Biochemist: The target is Na(+)-translocating NADH-quinone reductase subunit B from Alteromonadales, possibly a single domain of it.

Target sequence: MEVTMQLSEIKLAISQQTKHPTIISYADSNHYLLGVEDLRGNFYSVRNKAGKQLSLHSIKQAEVLLKQQGIHYAMIEIQTAYDEMIGNSSASHYHYRVEF

Starting minibinder: SDEDIAEIRRLLRALRDDGESVDLGKVVAFARRVVEKYGEFLTDLRVVEPAFRKAPRSAAIHMAIMLLNELLRELKERRANQ

In silico complex, binder last:
């Protein structure tokens, strides 16, 4: 399943309150991804004009982009390589809500 | 300053080599001092700090590395633009 979207689509995607704006930091990466996550944990990443995942250097950059879309909150999600491989360790997979 | 850049590089090496032994409270305190010194363009520590208090150790080490790389990049850009 293709799980991608444009930045401008985030506000509509979260409008029914079944998806939340999400900023993810994967283990072993030096960047953040931006998108939405549904209640089942599926992540729909934002793509740039070239069709590649939008890659950000800081949570601040993500805040700026979300504010430009009228969005003032996000879930921050931190995943380790161990979580990515097995997908079930809550000790290595941490998330929290921020408002900005 | 060149002193802040050198300290960031030292902390990044320590975190990568043996992050379990690094005092993350000292990393956050150092980051706060740098942000206070240079302010408005750096990461929002309010958003990042919950990870250091509550996250599992491996996630907190990862976020410390991300934070320090963000600061390093910004300080190097400021120096290049002087």

Structural biologist: All structures and binding outcomes here are computed, with no measured affinities behind them.

Biochemist: Is P50H, in the binder's third helix, predicted to be deleterious to binding?

Structural biologist: Yes, deleterious. Proline rests against target Y96. Histidine keeps that contact and adds a hydrogen bond to target Y94, so the contacts don't explain the loss. The starting design remains the parent sequence.

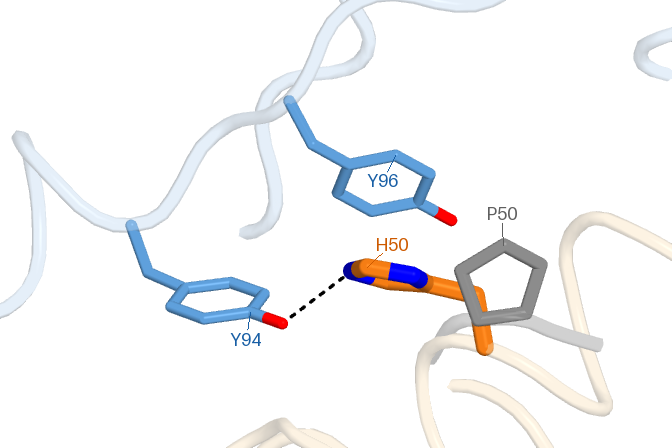
P50H beside target Y94 and Y96, with the old side chain gray, the new one orange and target residues blue. These views use one predicted model apiece and draw its polar contacts as dashes; some don't hold up in repeat predictions, and the text doesn't count them.

Biochemist: Would L42K, in the same helix, leave predicted binding unaffected?

Structural biologist: No, it would drop sharply, and no reliable complex emerges. Leucine only grazes target K60. It may matter more to the binder's own hydrophobic packing, which a charged lysine would upset.

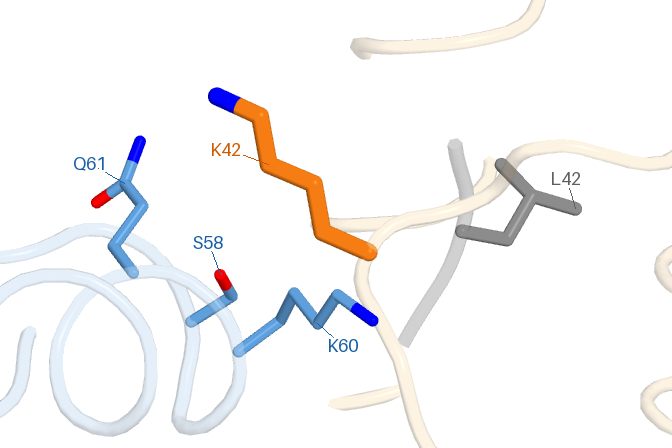
L42K laid onto the parent's pose, near target S58, K60 and Q61.

Biochemist: Will D44Q, also in helix 3, let the binder engage the target more strongly?

Structural biologist: No, less strongly, by prediction. Glutamine removes a like-charge pairing with target E63 but merely brushes target I59, and the binder shifts. Despite new contacts elsewhere, binder V47 loses its packing on I59 and its backbone hydrogen bond to target Y96, while P50 leaves Y96. Those losses may outweigh the relief of repulsion.

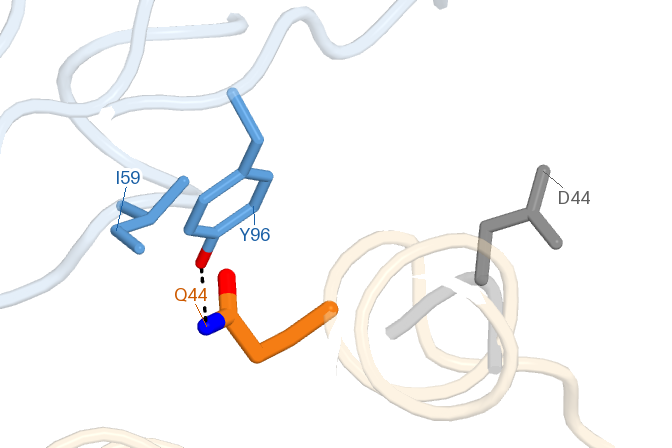
D44Q near target I59 and Y96, with the old binder laid onto the new pose.

Biochemist: Is H62E, in helix 4, expected to harm binding?

Structural biologist: Yes, severely. Histidine hydrogen-bonds to target S25 and lies against A27 and I78, whereas the mutant has no dependable pose. A carboxylate probably suits this partly nonpolar site much less than a ring that can both pack and hydrogen-bond.

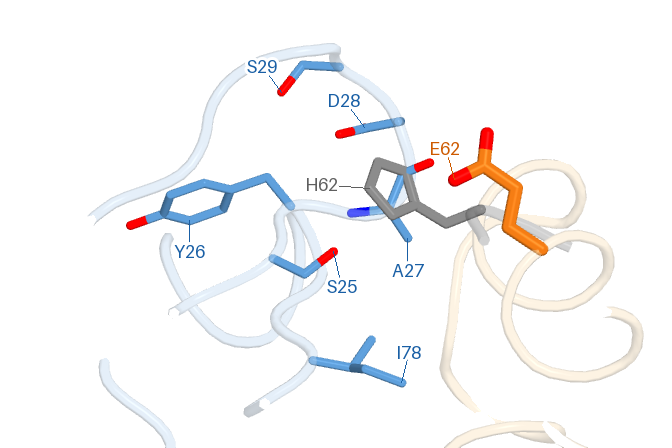
H62E among target S25, Y26, A27, D28, S29 and I78.

Biochemist: Is it true that A55G, in the loop before helix 4, would leave binding unaffected?

Structural biologist: No, predicted binding would rise greatly. Alanine packs against target Y94, which glycine scarcely reaches. Elsewhere, binder T43 and M63 gain packing on target I59, T43 hydrogen-bonds to the backbone of target K60, and binder D44 no longer sits close to target E63. Binder A51 loses target Y96, and E70 its hydrogen bond to target Y32. Glycine's backbone freedom may let the helices settle better. This mutant becomes the parent sequence.

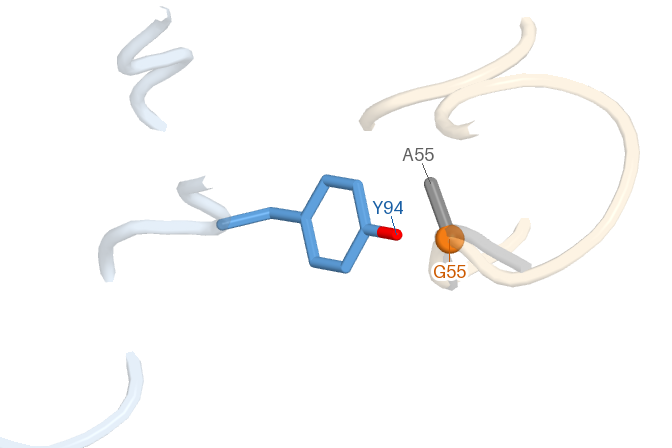
A55G beside target Y94.

Biochemist: Will L42Q strengthen the modelled binding?

Structural biologist: No, it weakens it greatly. Both side chains only skim target K60, but binder T43 loses its hold on target I59 and K60, H62 leaves target A27, and D44 again approaches target E63. With lysine also faring badly, I infer that the binder needs hydrophobic support here.

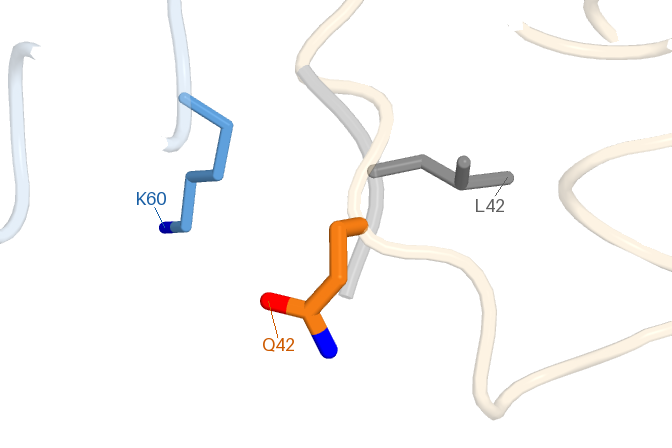
L42Q near target K60.

Biochemist: Is P50H deleterious now that the parent sequence carries A55G?

Structural biologist: No, here it is predicted to be advantageous. Where proline touches target Y96, histidine packs against both Y94 and Y96 and hydrogen-bonds to Y94. The pose moves: binder E40 forms a salt bridge with target K60, and binder F41 meets target S58 and K60. Binder T43 and V47 lose their bonds involving the backbone, and M63 leaves target I59. The glycine may permit a fit that histidine cannot otherwise reach. A55G/P50H becomes the parent sequence.

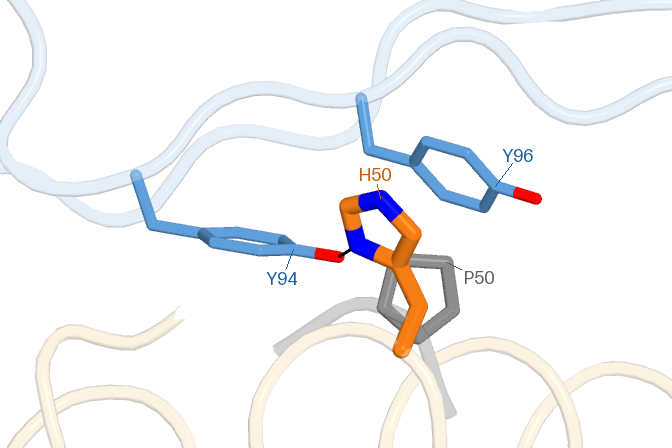
P50H on the A55G background, beside target Y94 and Y96.

Biochemist: Would A59R, in helix 4, leave binding as it is?

Structural biologist: No, it would fall steeply in the prediction, with no trustworthy pose. Alanine nestles against target I78 and Y94, where a long, charged arginine probably has no room.

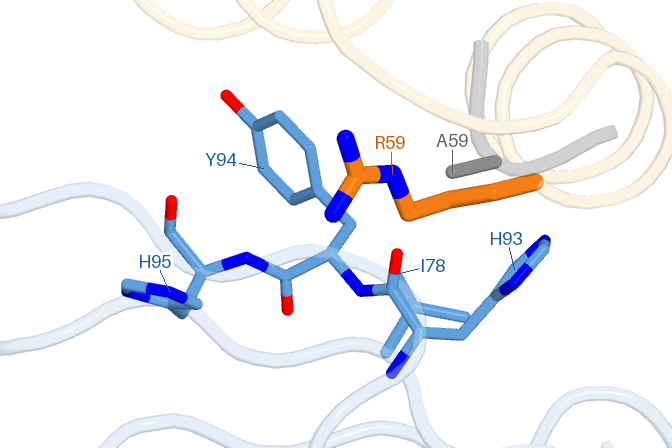
A59R laid onto the parent's pose, near target I78, H93, Y94 and H95.

Biochemist: Will A59Q give stronger engagement?

Structural biologist: No, far weaker is predicted, again without a convincing complex. Glutamine is uncharged, so charge alone cannot be the trouble. Bulk or polarity against target I78 and Y94 seems likelier.

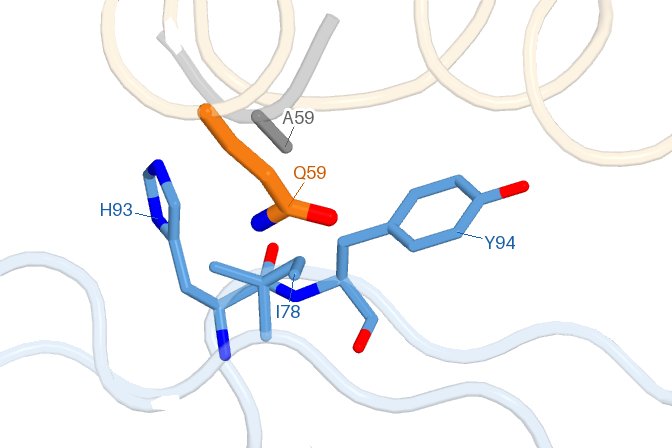
A59Q laid onto the parent's pose, near target I78, H93 and Y94.

Biochemist: Is E40G, in the loop before helix 3, deleterious?

Structural biologist: No, it is predicted to be neutral. The salt bridge to target K60 disappears and glycine makes only glancing contact. That ion pair apparently contributes little, perhaps because water competes for both charges. The parent sequence keeps glutamate.

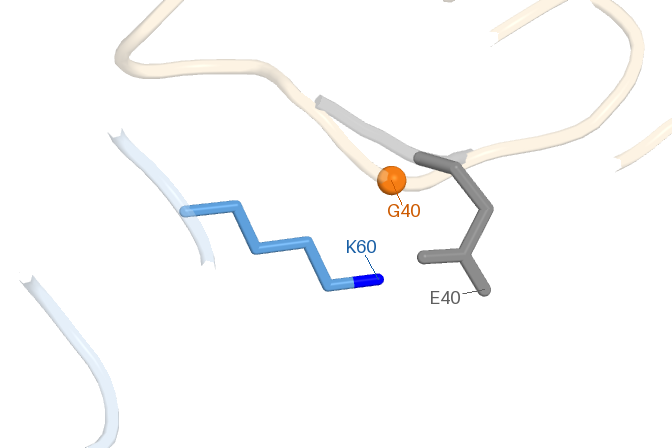
E40G near target K60.

Biochemist: Would S58H, in the binder's fourth helix, leave binding unaffected?

Structural biologist: Yes, essentially unaffected in the model. Serine hydrogen-bonds to target H93. Histidine instead packs on target S92 and bonds to its backbone, and binder P56 also reaches S92. It looks like an even trade, and serine stays.

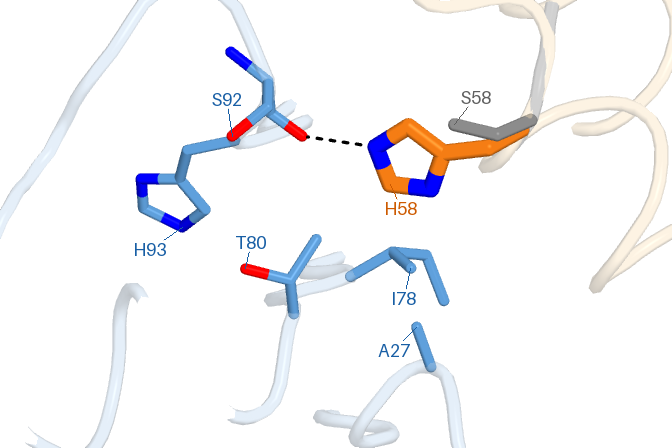
S58H among target A27, I78, T80, S92 and H93.

Biochemist: Will R46Y, in helix 3, make the binder hold more tightly?

Structural biologist: No, the predicted hold is much weaker. Arginine hydrogen-bonds to the backbone of target E99, while tyrosine lies against target V98 instead. Binder P56 and S58 also lose target H93. The added packing seems a poor substitute for arginine's long reach to that strand.

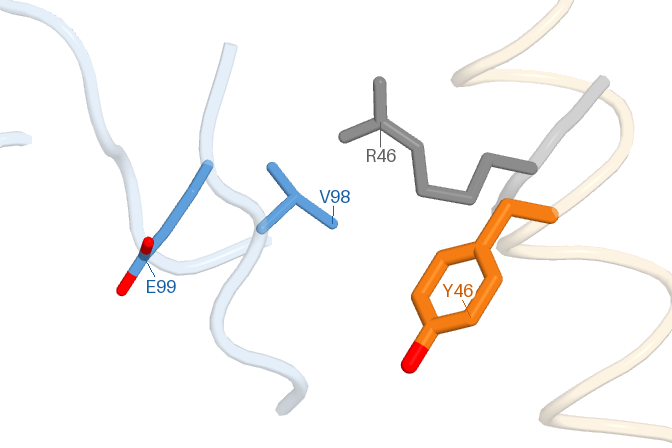
R46Y beside target V98 and E99.

Biochemist: Is R73F, in helix 4, bad for binding?

Structural biologist: No, it is neutral by prediction. In this pose neither side chain keeps a lasting contact with the target, which probably explains the indifference. The mutation is not carried forward.

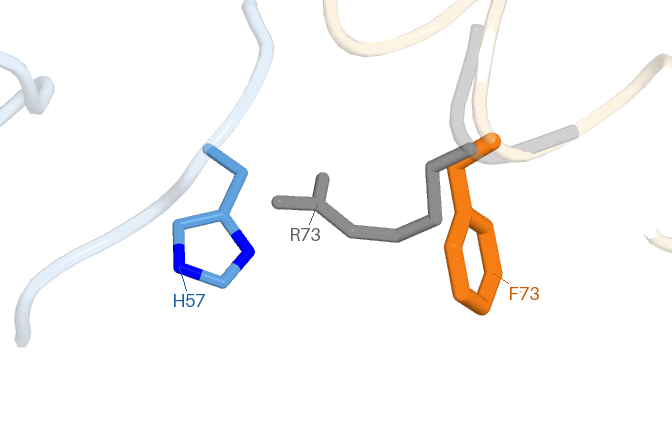
R73F with target H57.

Biochemist: Is it true that E40D would leave predicted binding unaffected?

Structural biologist: Yes, essentially. The shorter aspartate retains the salt bridge and also packs against target K60. Together with the glycine result, this suggests a permissive position. The parent sequence is unchanged.

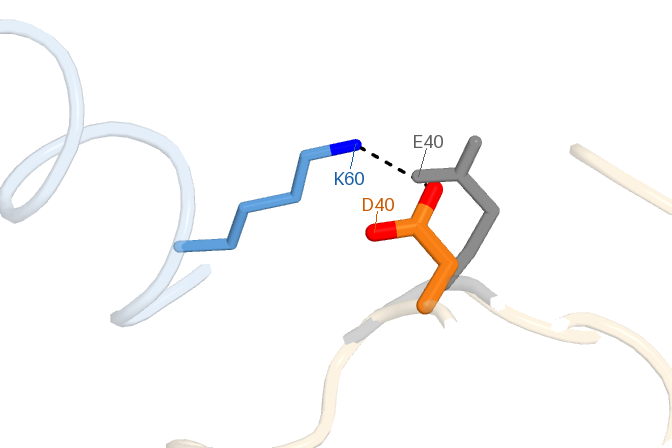
E40D beside target K60.

Biochemist: Will E70H, in helix 4, tighten binding?

Structural biologist: No, predicted binding is far weaker, and no pose is dependable. Glutamate rests against target H57. Its negative charge or flexibility may suit that neighbor better than a second histidine does, though this modest contact hardly explains so large a loss.

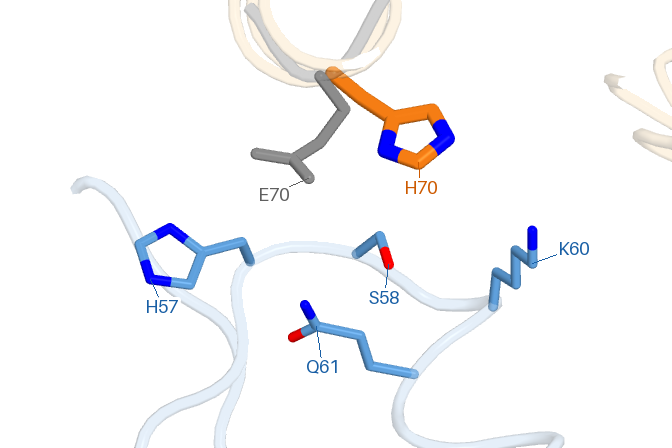
E70H laid onto the parent's pose, near target H57, S58, K60 and Q61.

Biochemist: Is A59G deleterious?

Structural biologist: Yes, strongly so in the prediction, with no settled complex. Glycine removes the methyl group that meets target I78 and Y94, and may also loosen the helix. Since larger residues fare badly too, the site appears to need a small side chain that still fills the space.

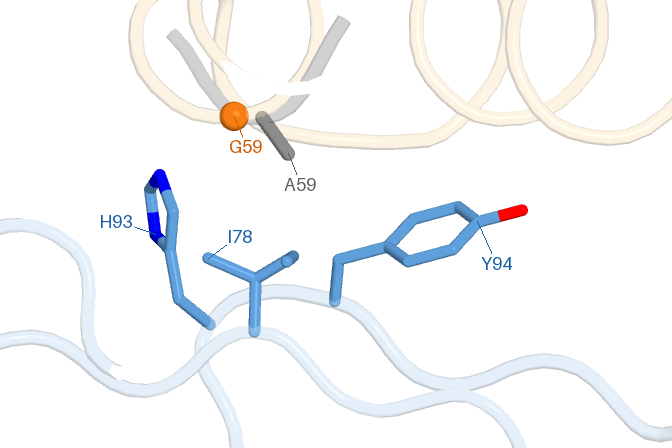
A59G laid onto the parent's pose, near target I78, H93 and Y94.

Biochemist: Would A51S, in helix 3, leave binding unaffected?

Structural biologist: No, it is expected to drop sharply. Alanine packs against target Y94, whereas serine only brushes I78, Y94 and Y96. The binder shifts, and its V47 and G55 gain backbone hydrogen bonds. However, E40, F41 and T43 lose contacts with target K60, S58 and I59 respectively, and binder D44 nears target E63. A hydroxyl probably sits poorly on this hydrophobic patch.

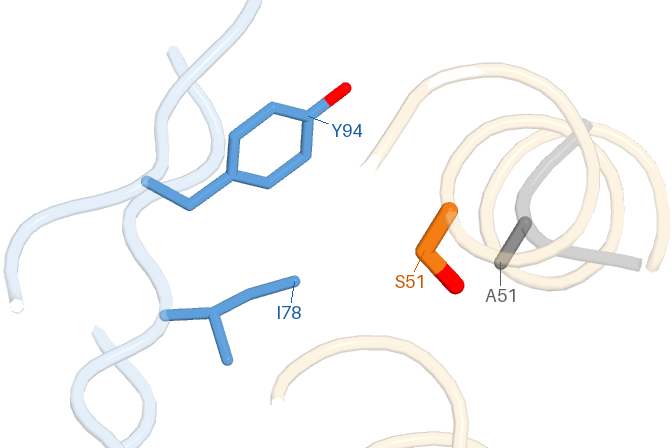
A51S near target I78 and Y94.

Biochemist: Which design comes out best, and what does this target want?

Structural biologist: The best is A55G/P50H, predicted to bind far better than the start, with a confidently modelled interface.

Final sequence: SDEDIAEIRRLLRALRDDGESVDLGKVVAFARRVVEKYGEFLTDLRVVEHAFRKGPRSAAIHMAIMLLNELLRELKERRANQ

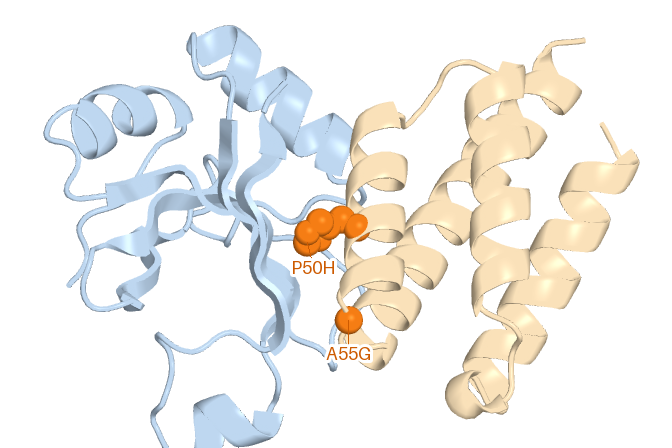
The final complex, with the target pale blue, the binder pale orange and the side chains that differ from the start as orange spheres.

Structural biologist: The predictions favor close hydrophobic packing on the target's strands, especially at I78, Y94 and Y96. Binder V47 and M63 cover this surface, and M66 lies against target N30, H31 and Y32, though none of those binder positions is varied here. Binder positions 51 and 59 favor alanine. Glycine is favored at 55, and histidine at 50 only alongside it.

Around that core, the predictions favor keeping binder H62 against target S25 and A27, R46 reaching the backbone of target E99, and E70 beside target H57. Binder D44 ends up bonded to the backbone of target I59 and K60, while L42 probably supports the fold. Binder positions 40, 58 and 73 tolerate the substitutions tried.

They argue against polar residues at binder 42 or 51, enlarging or removing the side chain at 59, an acid at 62, and the aromatic replacements tried at 46 and 70.